The target is a type II toxin-antitoxin system RelE/ParE family toxin from Aurantimonas, possibly a single domain of it: MPLDVRFDPHAERDLDAIGEFIAKDSPANAVRFLDRVEGFCQKLAEFPEKGRARPDIAPGIRSYSFELRVQVAYRVEDDHLVILRILYAGQRYEDTPD
The binder is a nanobody of 119 residues, numbered sequentially along the chain, and it starts as: QVKLEESGGGLVQAGRSLRLSCAASEHFSIFRYMGWFRQAPGKERESVAVIFIAGDKKSYADSVKGRFTISRDNAKKTLYLQMNSLKPEDTAVYYCAAIRRSRVNALSWGQGTQVTVSS

A model of the two together, with the target as the first chain:
Amino acid sequence: MPLDVRFDPHAERDLDAIGEFIAKDSPANAVRFLDRVEGFCQKLAEFPEKGRARPDIAPGIRSYSFELRVQVAYRVEDDHLVILRILYAGQRYEDTPD
Amino acid sequence: QVKLEESGGGLVQAGRSLRLSCAASEHFSIFRYMGWFRQAPGKERESVAVIFIAGDKKSYADSVKGRFTISRDNAKKTLYLQMNSLKPEDTAVYYCAAIRRSRVNALSWGQGTQVTVSS
Repeated sequence: MPLDVRFDPHAERDLDAIGEFIAKDSPANAVRFLDRVEGFCQKLAEFPEKGRARPDIAPGIRSYSFELRVQVAYRVEDDHLVILRILYAGQRYEDTPD
Repeated sequence: QVKLEESGGGLVQAGRSLRLSCAASEHFSIFRYMGWFRQAPGKERESVAVIFIAGDKKSYADSVKGRFTISRDNAKKTLYLQMNSLKPEDTAVYYCAAIRRSRVNALSWGQGTQVTVSS
């Protein structure tokens, strides 16, 4: 059964920042990109073990690449998938602001 | 569930101005972004202006920069598009759109309001 998807506040701010960045060139591209990222997160909830384990960050964290430029960091909790961060254009989890 | 209702369209002479309004049924804090889109006969719907709610960051299509301004009134739950220096090429149905901050991506559209710019 697919897990319920929840977004950490940091991930919500990541989505805002990415959308704003893309929209500088094209509001249409920003809207389409954000729609694809959110759709990917729903698909990830169907197969949450597909992501690479990241014990270097913390136990239980996984990451998965989306469209080469995006990393989705997440954790599987009881009955839901928590999207922790959405990292764009080579950003690393360790380098993101808290 | 989110309802969006556009108003303010009409027939206007080139060079004149119109202000479109979009009344939302929900407080804007539940949205990631809102925007104005338009569709001319025989063409695909295109984005005109987008506002990201949390940061109040506005972006415009090149064809409208300097002429159109997106704004909002949170208390009235209303999004605006001020359209100055209108051209015949701006003739289209204008749609308000919003997307929720949620676990489910739910893009909502208004019914559209016709803007016709005569030469």

The modelled site lies mainly on the target's helices. One face is acidic, with Glu12, Asp16 and Glu38; close by is an apolar surface built from Leu15, Ala23, Pro27, Val31 and Leu34. In the starting binder, Arg32 (CDR1) and Arg101 (CDR3) form salt bridges with the acidic residues. Tyr33 (CDR1) and Phe52 (CDR2) cover apolar ground, while Ser47, Val50 and Ser59 sit around the target's Pro27.

Structures and outcomes alike are computed, not measured: every effect below reflects how favourably a structure prediction model rates the interface. Whether any of these designs really binds is unknown. Each mutant is compared with the incumbent, the best design so far.

The first mutant carries three mutations: aspartate 56 to asparagine and lysine 57 to phenylalanine in CDR2, and serine 102 to glutamate in CDR3. Asp56 has no steady contact with the target, Lys57 lies against the target's Glu20, and Ser102 only grazes its Phe7 and Glu12. Up, down or flat: how does this triple mutant affect predicted binding?

Prediction: Up, by a large margin, and it becomes the incumbent. Phe57 now reaches the target's Ala23 and Lys24 as well as Glu20, and the backbone of Glu102 hydrogen-bonds with Phe7 and Glu12. Val104 gains contact with the target's Phe7 and Glu38, although Arg32 gives up its salt bridge to Asp16. An apolar ring probably suits Ala23 better than a charged chain does, but the three mutations arrive together and none can be credited alone.

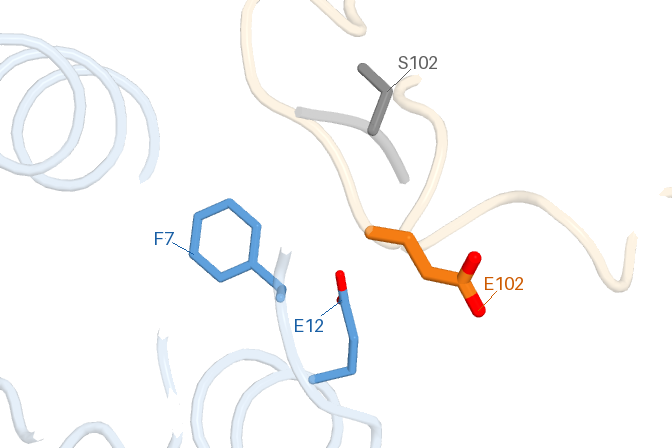
Serine 102 to glutamate beside the target's Phe7 and Glu12, with the old side chain in gray, the new one in orange and the target's residues in blue. Only one of the repeated predictions is pictured each time, with dashes for its possible hydrogen bonds; the discussion ignores those that don't recur across predictions.

Now take alanine 54 to aspartate in CDR2 with arginine 101 to tyrosine in CDR3. Ala54 makes slight contact with the target's Asp16; Arg101 lies against Glu12 and forms salt bridges with Glu12 and Asp16. If we swap in this double mutant, is the binder expected to hold the target any differently?

Prediction: Yes, it loses hold, and badly; the incumbent stays. The model settles on no reliable placement, so there are no new contacts to read. A likely reason is charge: tyrosine cannot replace arginine's salt bridges, and Asp54 adds a negative charge near Asp16. The two effects cannot be separated here.

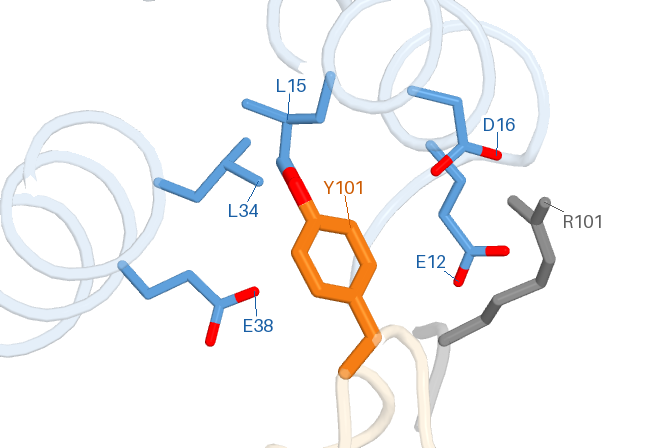
Arginine 101 to tyrosine, near the target's Glu12, Leu15, Asp16, Leu34 and Glu38.

The next mutant has one mutation, arginine 32 to asparagine in CDR1. Arg32 forms a salt bridge with the target's Glu12 and rests against Leu15. What is the predicted outcome for complex formation?

Prediction: Complex formation is strongly disfavoured, and the incumbent stays. No trustworthy pose emerges. Asparagine is shorter and uncharged, so it probably cannot replace the salt bridge to Glu12. As the only mutation, it can be held responsible for the predicted loss.

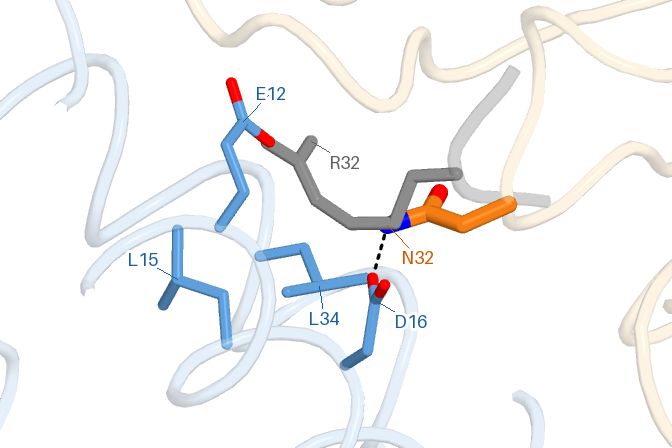
Arginine 32 to asparagine, near the target's Glu12, Leu15, Asp16 and Leu34.

Three CDR3 mutations come next: arginine 101 to alanine, asparagine 105 to aspartate and alanine 106 to valine. Arg101 makes its salt bridges to the target's Glu12 and Asp16, the backbone of Asn105 hydrogen-bonds with Glu38, and Ala106 lightly touches Glu38. Up, down or flat for predicted binding?

Prediction: Down, by a large margin; the incumbent stays. The interface is not placed with confidence. The likely trouble is again charge, since alanine removes a positive partner for the acidic face and Asp105 brings a negative charge towards Glu38. The share of each mutation remains unknown.

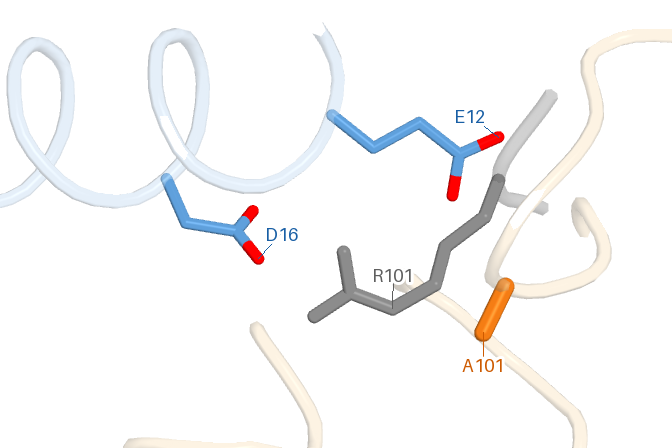
Arginine 101 to alanine, beside the target's Glu12 and Asp16.

Consider phenylalanine 57 to lysine in CDR2, a single mutation that restores the starting residue. Phe57 covers the target's Glu20, Ala23 and Lys24. Does the binder hold on any differently in the model?

Prediction: Yes, it loses much of its expected hold, and the incumbent stays. Lys57 keeps only the contact with Glu20. A positive chain may pair with Glu20 in principle, but it is probably a poor neighbour for the target's Lys24 and apolar Ala23.

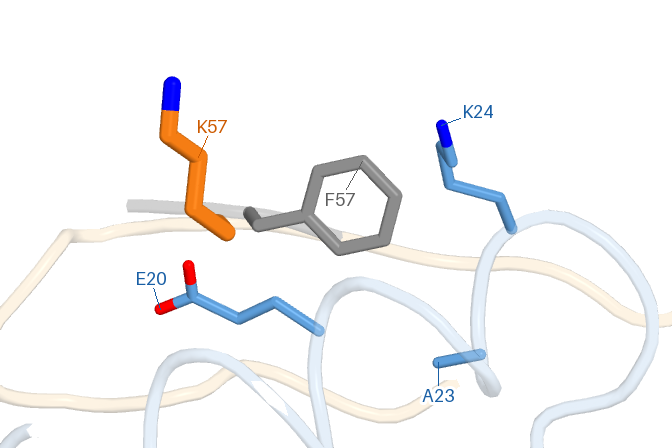
Phenylalanine 57 to lysine, near the target's Glu20, Ala23 and Lys24.

Here arginine 32 to histidine in CDR1 is joined by phenylalanine 57 to tryptophan in CDR2. Arg32 has its salt bridge to the target's Glu12 and its contact with Leu15; Phe57 covers Glu20, Ala23 and Lys24. Predict the effect on complex formation.

Prediction: Complex formation is strongly disfavoured, so the incumbent stays. The model gives no dependable contacts. Histidine is smaller than arginine and mostly uncharged at neutral pH, which probably makes it a weak partner for Glu12. Tryptophan's own effect is hidden by the pairing.

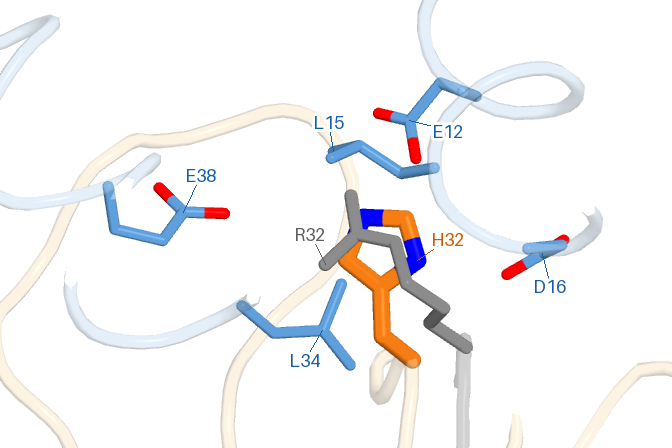
Arginine 32 to histidine, near the target's Glu12, Leu15, Asp16, Leu34 and Glu38.

A single mutation in CDR3 follows, isoleucine 99 to methionine. Ile99 does little more than brush the target's Glu38. Up, down or flat for predicted binding?

Prediction: Up, plainly, and this mutant becomes the incumbent. Met99 now lies against the target's Leu34, and Arg32 gains contact with the same leucine. Methionine's longer, unbranched apolar chain probably reaches Leu34 where isoleucine does not.

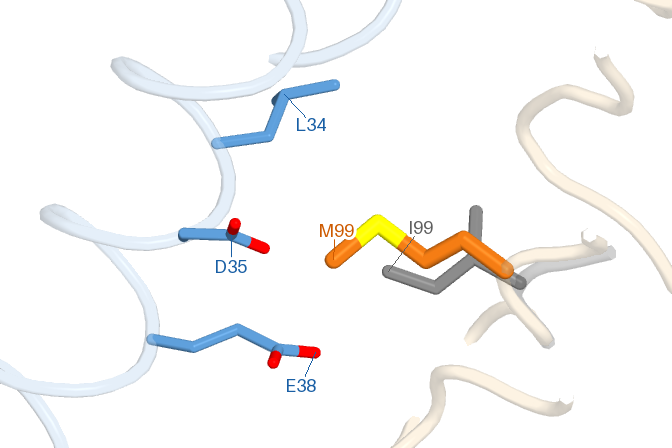
Isoleucine 99 to methionine, near the target's Leu34, Asp35 and Glu38.

Next, serine 59 to leucine in CDR2. The side chain of Ser59 hydrogen-bonds to the backbone of the target's Ala23, and the residue also touches Pro27. With this mutant swapped in, is the hold on the target expected to change?

Prediction: Yes, it weakens greatly; the incumbent stays. No confident arrangement is found. Leucine is larger and has no polar group in its side chain, so it probably cannot keep the hydrogen bond to Ala23. The mutation stands alone, so the predicted loss belongs to it.

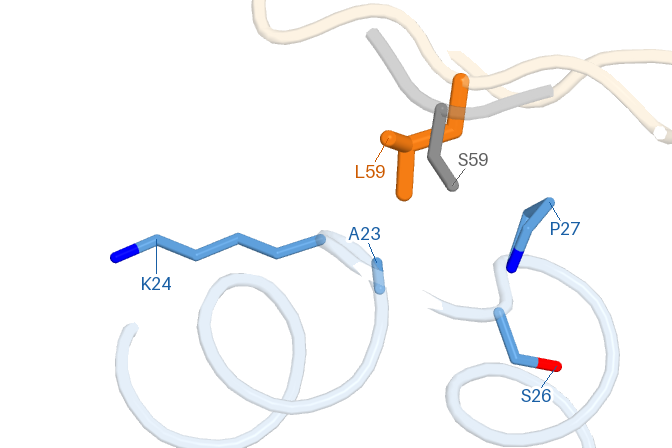
Serine 59 to leucine, near the target's Ala23, Lys24, Ser26 and Pro27.

Two neighbours in CDR3 change together: glutamate 102 to glycine and arginine 103 to threonine. The backbone of Glu102 hydrogen-bonds with the target's Glu12, while Arg103 makes only light contact with Phe7, Glu12 and Glu38. What is predicted for complex formation?

Prediction: Complex formation is plainly favoured, and the double mutant becomes the incumbent. Gly102 keeps the backbone hydrogen bond to Glu12, and Thr103 grazes the target's Val5, Phe7 and Glu38. Arg32 regains both its hydrogen bond to the backbone of Glu12 and its salt bridge to Asp16. Removing a negative side chain near Glu12 may ease repulsion, but the gain belongs to the pair.

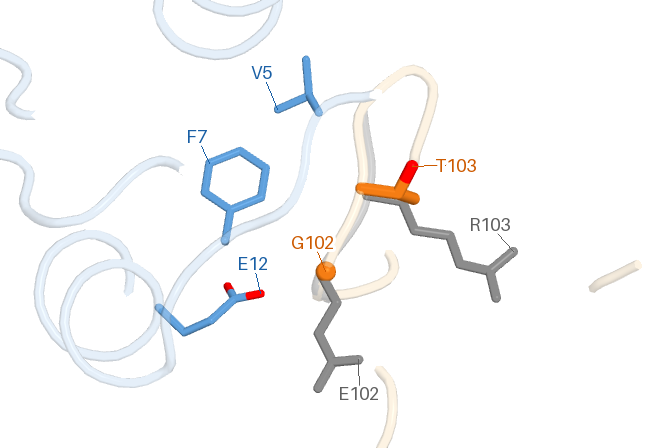
Glutamate 102 to glycine and arginine 103 to threonine, near the target's Val5, Phe7 and Glu12.

The next mutant combines glycine 55 to proline and serine 59 to aspartate in CDR2 with arginine 101 to histidine in CDR3. The backbone of Gly55 hydrogen-bonds with the target's Glu20, Ser59 holds Ala23 and Pro27, and Arg101 forms a salt bridge with Asp16. Up, down or flat for predicted binding?

Prediction: Down, by a large margin; the incumbent stays. The modelled interface is too uncertain to yield contacts. Histidine probably makes a weaker partner than arginine for Asp16, though all three positions lose a residue that was in use, and the damage cannot be divided among them.

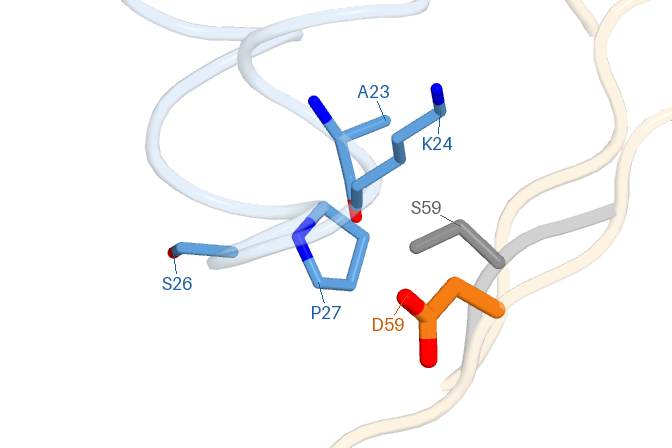
Serine 59 to aspartate, near the target's Ala23, Lys24, Ser26 and Pro27.

Now three mutations towards aliphatic side chains: phenylalanine 52 to leucine and glycine 55 to isoleucine in CDR2, and valine 104 to isoleucine in CDR3. Phe52 covers the target's Gly19, Glu20, Ala23, Ala30 and Leu34; Gly55 has its backbone bond to Glu20; Val104 touches Val5, Glu38 and Gln42. Does the modelled hold change?

Prediction: Yes, much of it is lost, and the incumbent stays. No contacts can be assigned with confidence. Isoleucine 55 adds bulk where glycine's backbone meets Glu20, a plausible source of trouble, but the other two mutations may contribute as much.

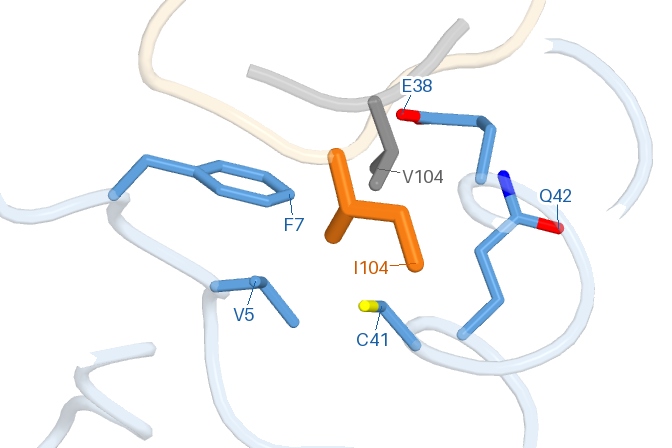
Valine 104 to isoleucine, near the target's Val5, Phe7, Glu38, Cys41 and Gln42.

Threonine 103 to glutamine, in CDR3, is tried alone. Thr103 makes only slight contact with the target's Val5, Phe7 and Glu38. Predict the outcome for complex formation.

Prediction: Complex formation is left about as it was, and the incumbent stays. Gln103 grazes the same three target residues. Both side chains are polar and uncharged, and neither seems to carry much of the interface.

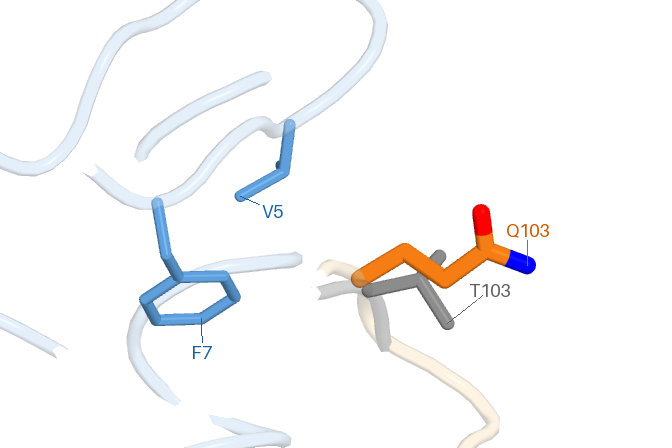
Threonine 103 to glutamine, near the target's Val5 and Phe7.

Phenylalanine 57 to valine in CDR2 is paired with threonine 103 to arginine in CDR3. Phe57 covers the target's Glu20, Ala23 and Lys24, and Thr103 has the light contacts just described. Up, down or flat for predicted binding?

Prediction: Flat, or close to it; the incumbent stays. Val57 keeps only Glu20, and Arg103 grazes Phe7 and Glu38. Lysine at 57 also touches Glu20 alone, yet it costs a great deal in the model, so apolar character probably matters more here than reach.

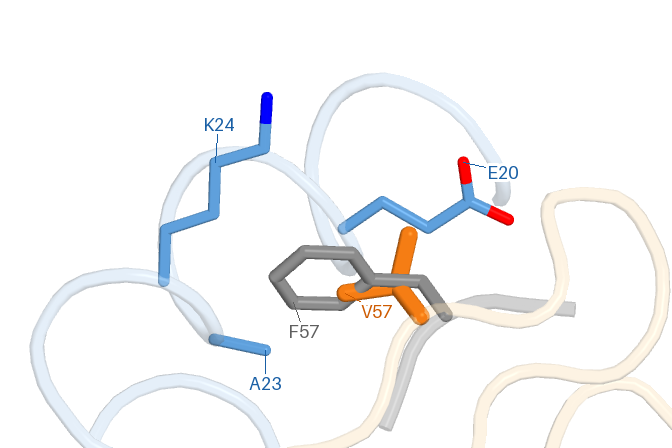
Phenylalanine 57 to valine, near the target's Glu20, Ala23 and Lys24.

Two CDR2 mutations come together: phenylalanine 52 to alanine and serine 59 to asparagine. Phe52 spreads over the target's Gly19, Glu20, Ala23, Ala30 and Leu34; Ser59 hydrogen-bonds to the backbone of Ala23 and touches Pro27. Is the hold expected to differ?

Prediction: Yes, it is far weaker, and the incumbent stays. The pose is not reliable enough to describe. Alanine is much too small to cover what the phenylalanine ring covers, which probably hurts, though asparagine 59 may share the blame.

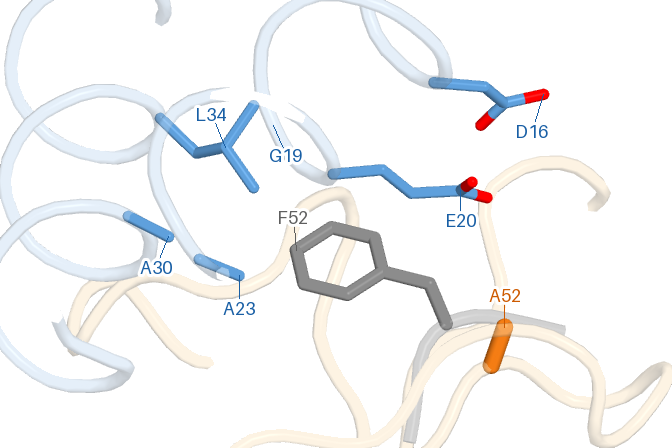
Phenylalanine 52 to alanine, laid onto the earlier design's pose, near the target's Asp16, Gly19, Glu20, Ala23, Ala30 and Leu34.

Here arginine 32 to lysine in CDR1 meets threonine 103 to asparagine in CDR3. Arg32 hydrogen-bonds to the backbone of the target's Glu12, forms salt bridges with Glu12 and Asp16, and rests on Leu15 and Leu34. Thr103 has only light contacts. What is predicted for complex formation?

Prediction: Complex formation is strongly disfavoured; the incumbent stays. The binder adopts a different pose, in which Lys32 forms a salt bridge with the target's Asp35 and lies against Glu38, while Asn103 has no steady contact. Lysine keeps the positive charge, so charge alone is probably not enough at position 32.

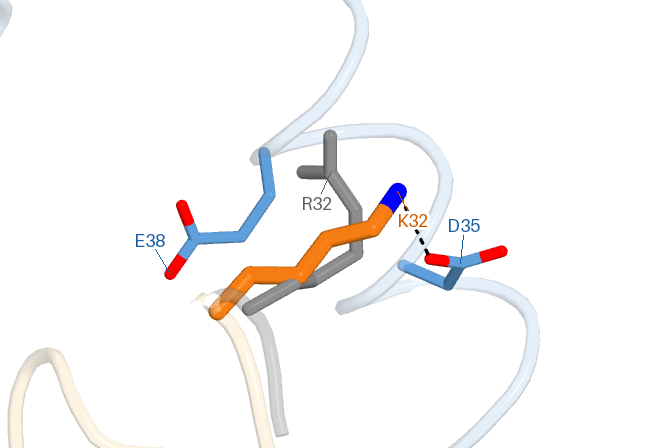
Arginine 32 to lysine, with the old binder laid onto the new pose, near the target's Asp35 and Glu38.

Serine 59 to glutamate in CDR2 is combined with asparagine 105 to methionine in CDR3. Ser59 holds the target's Ala23 and Pro27; Asn105 hydrogen-bonds with Glu38 through its backbone and with Gln42 through its side chain. Up, down or flat for predicted binding?

Prediction: Down, by a large margin, so the incumbent stays. Glu59 touches Pro27 and hydrogen-bonds to the backbone of Ala28 instead of Ala23, while Met105 only skims Glu38 and Gln42. Ser47 loses Pro27, and Ala106 loses its backbone bond to Glu38. Methionine's apolar side chain is probably a poor substitute beside Gln42, but the mutations are not separated.

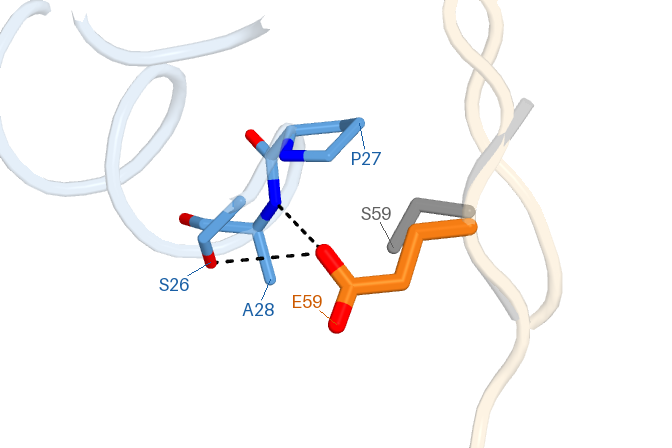
Serine 59 to glutamate, with the old binder laid onto the new pose, near the target's Ser26, Pro27 and Ala28.

Valine 104 to threonine is a single mutation in CDR3. Val104 rests against the target's Val5, Glu38 and Gln42. Does the binder hold on any differently in the model?

Prediction: Not really; the expected hold is about the same, and the incumbent stays. Thr104 keeps all three contacts and adds Phe7. The two side chains are close in size, which probably explains why one stands in for the other.

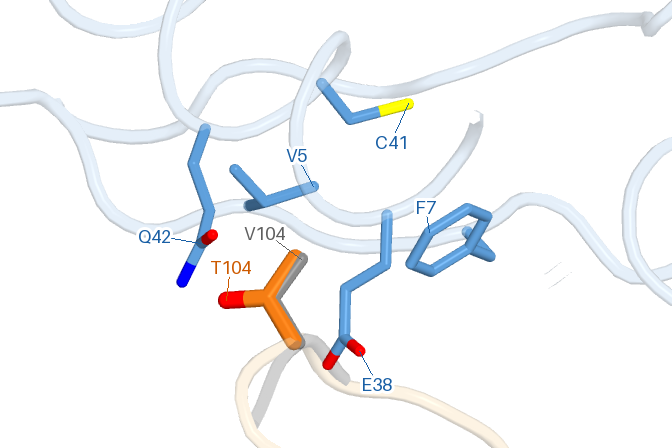
Valine 104 to threonine, near the target's Val5, Phe7, Glu38, Cys41 and Gln42.

Arginine 32 to glycine in CDR1 comes with glycine 102 to alanine in CDR3. Arg32 holds the target's Glu12, Asp16, Leu15 and Leu34, and the backbone of Gly102 hydrogen-bonds with Glu12. Predict the effect on complex formation.

Prediction: Complex formation is strongly disfavoured, and the incumbent stays. No confident contacts remain to describe. Glycine has no side chain to offer the acidic face, a likely cause of the loss; whether alanine at 102 does any harm cannot be told from this pair.

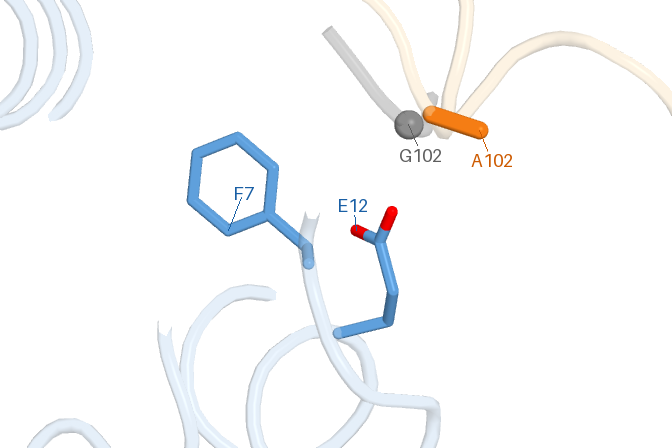
Glycine 102 to alanine, laid onto the earlier design's pose, near the target's Phe7 and Glu12.

Another mutant joins tyrosine 33 to asparagine in CDR1, glycine 55 to serine in CDR2 and arginine 101 to alanine in CDR3. Tyr33 covers the target's Val31 and Leu34, Gly55 has its backbone bond to Glu20, and Arg101 has its salt bridge to Asp16. Up, down or flat for predicted binding?

Prediction: Down, by a large margin; the incumbent stays. Asn33 only grazes Leu34, Ala101 only grazes Glu12, and Ser55 still hydrogen-bonds with Glu20. Arg32 loses its bond to the backbone of Glu12, and Ser47 loses its contacts with Pro27 and Ala28. Asparagine is smaller and more polar than tyrosine, probably a poor match for Val31 and Leu34, but the loss belongs to the trio.

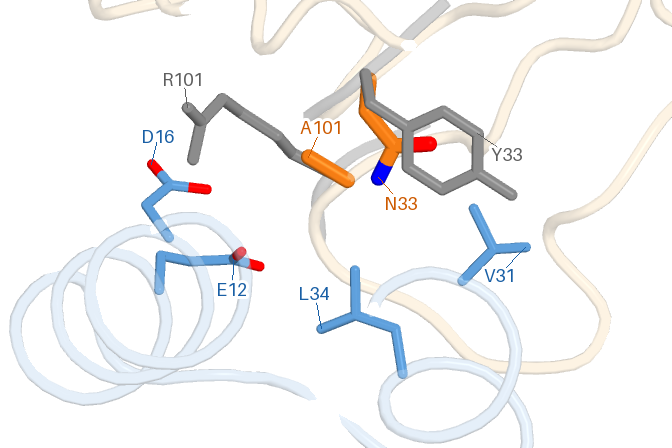
Tyrosine 33 to asparagine and arginine 101 to alanine, near the target's Glu12, Asp16, Val31 and Leu34.

The best design overall is the incumbent that carries Asn56, Phe57, Met99, Gly102 and Thr103, predicted to be far better than the start: QVKLEESGGGLVQAGRSLRLSCAASEHFSIFRYMGWFRQAPGKERESVAVIFIAGNFKSYADSVKGRFTISRDNAKKTLYLQMNSLKPEDTAVYYCAAMRRGTVNALSWGQGTQVTVSS

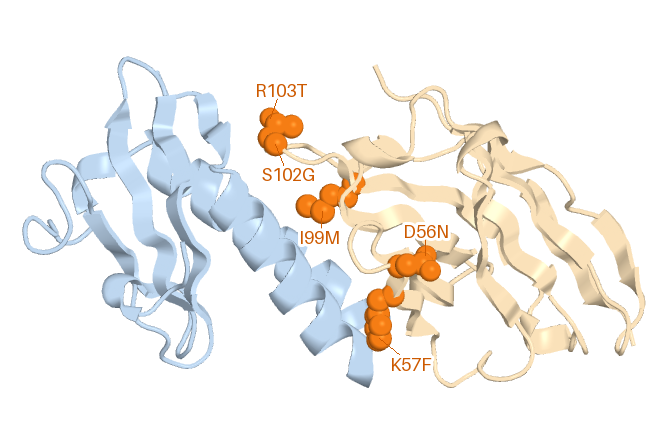
The whole final complex, with the target in pale blue, the binder in pale orange and the side chains that differ from the start as orange spheres.

What does this target want from a binder? The predictions favour arginine at position 32, facing the target's Glu12 and Asp16. Asparagine fails there alone, and lysine, histidine and glycine fail in company. Arginine at 101 also looks valuable beside Asp16, though it is never changed alone. Extra negative charge near this acidic face is best avoided.

On the apolar side, the predictions favour methionine at 99 against Leu34, supported by a single mutation. Large aromatic residues at 33 and 52 fit their contacts with Leu34 and its neighbours, but the evidence there comes only from combined mutants. Position 57 favours an apolar side chain: phenylalanine serves well, valine seems tolerated, and lysine does not.

Position 59 wants a small side chain that can hydrogen-bond to the backbone of Ala23. Serine does this, leucine fails alone, and aspartate, asparagine and glutamate fail in company. Glycine at 55 and asparagine at 105 are worth keeping for their hydrogen bonds, with the same caution about combined mutations. Glycine at 102 arrives in a favourable pair, so its own share is unproven. Position 103 is forgiving of threonine or glutamine, and 104 accepts valine or threonine, which makes them sensible places to vary when other properties of the binder need attention.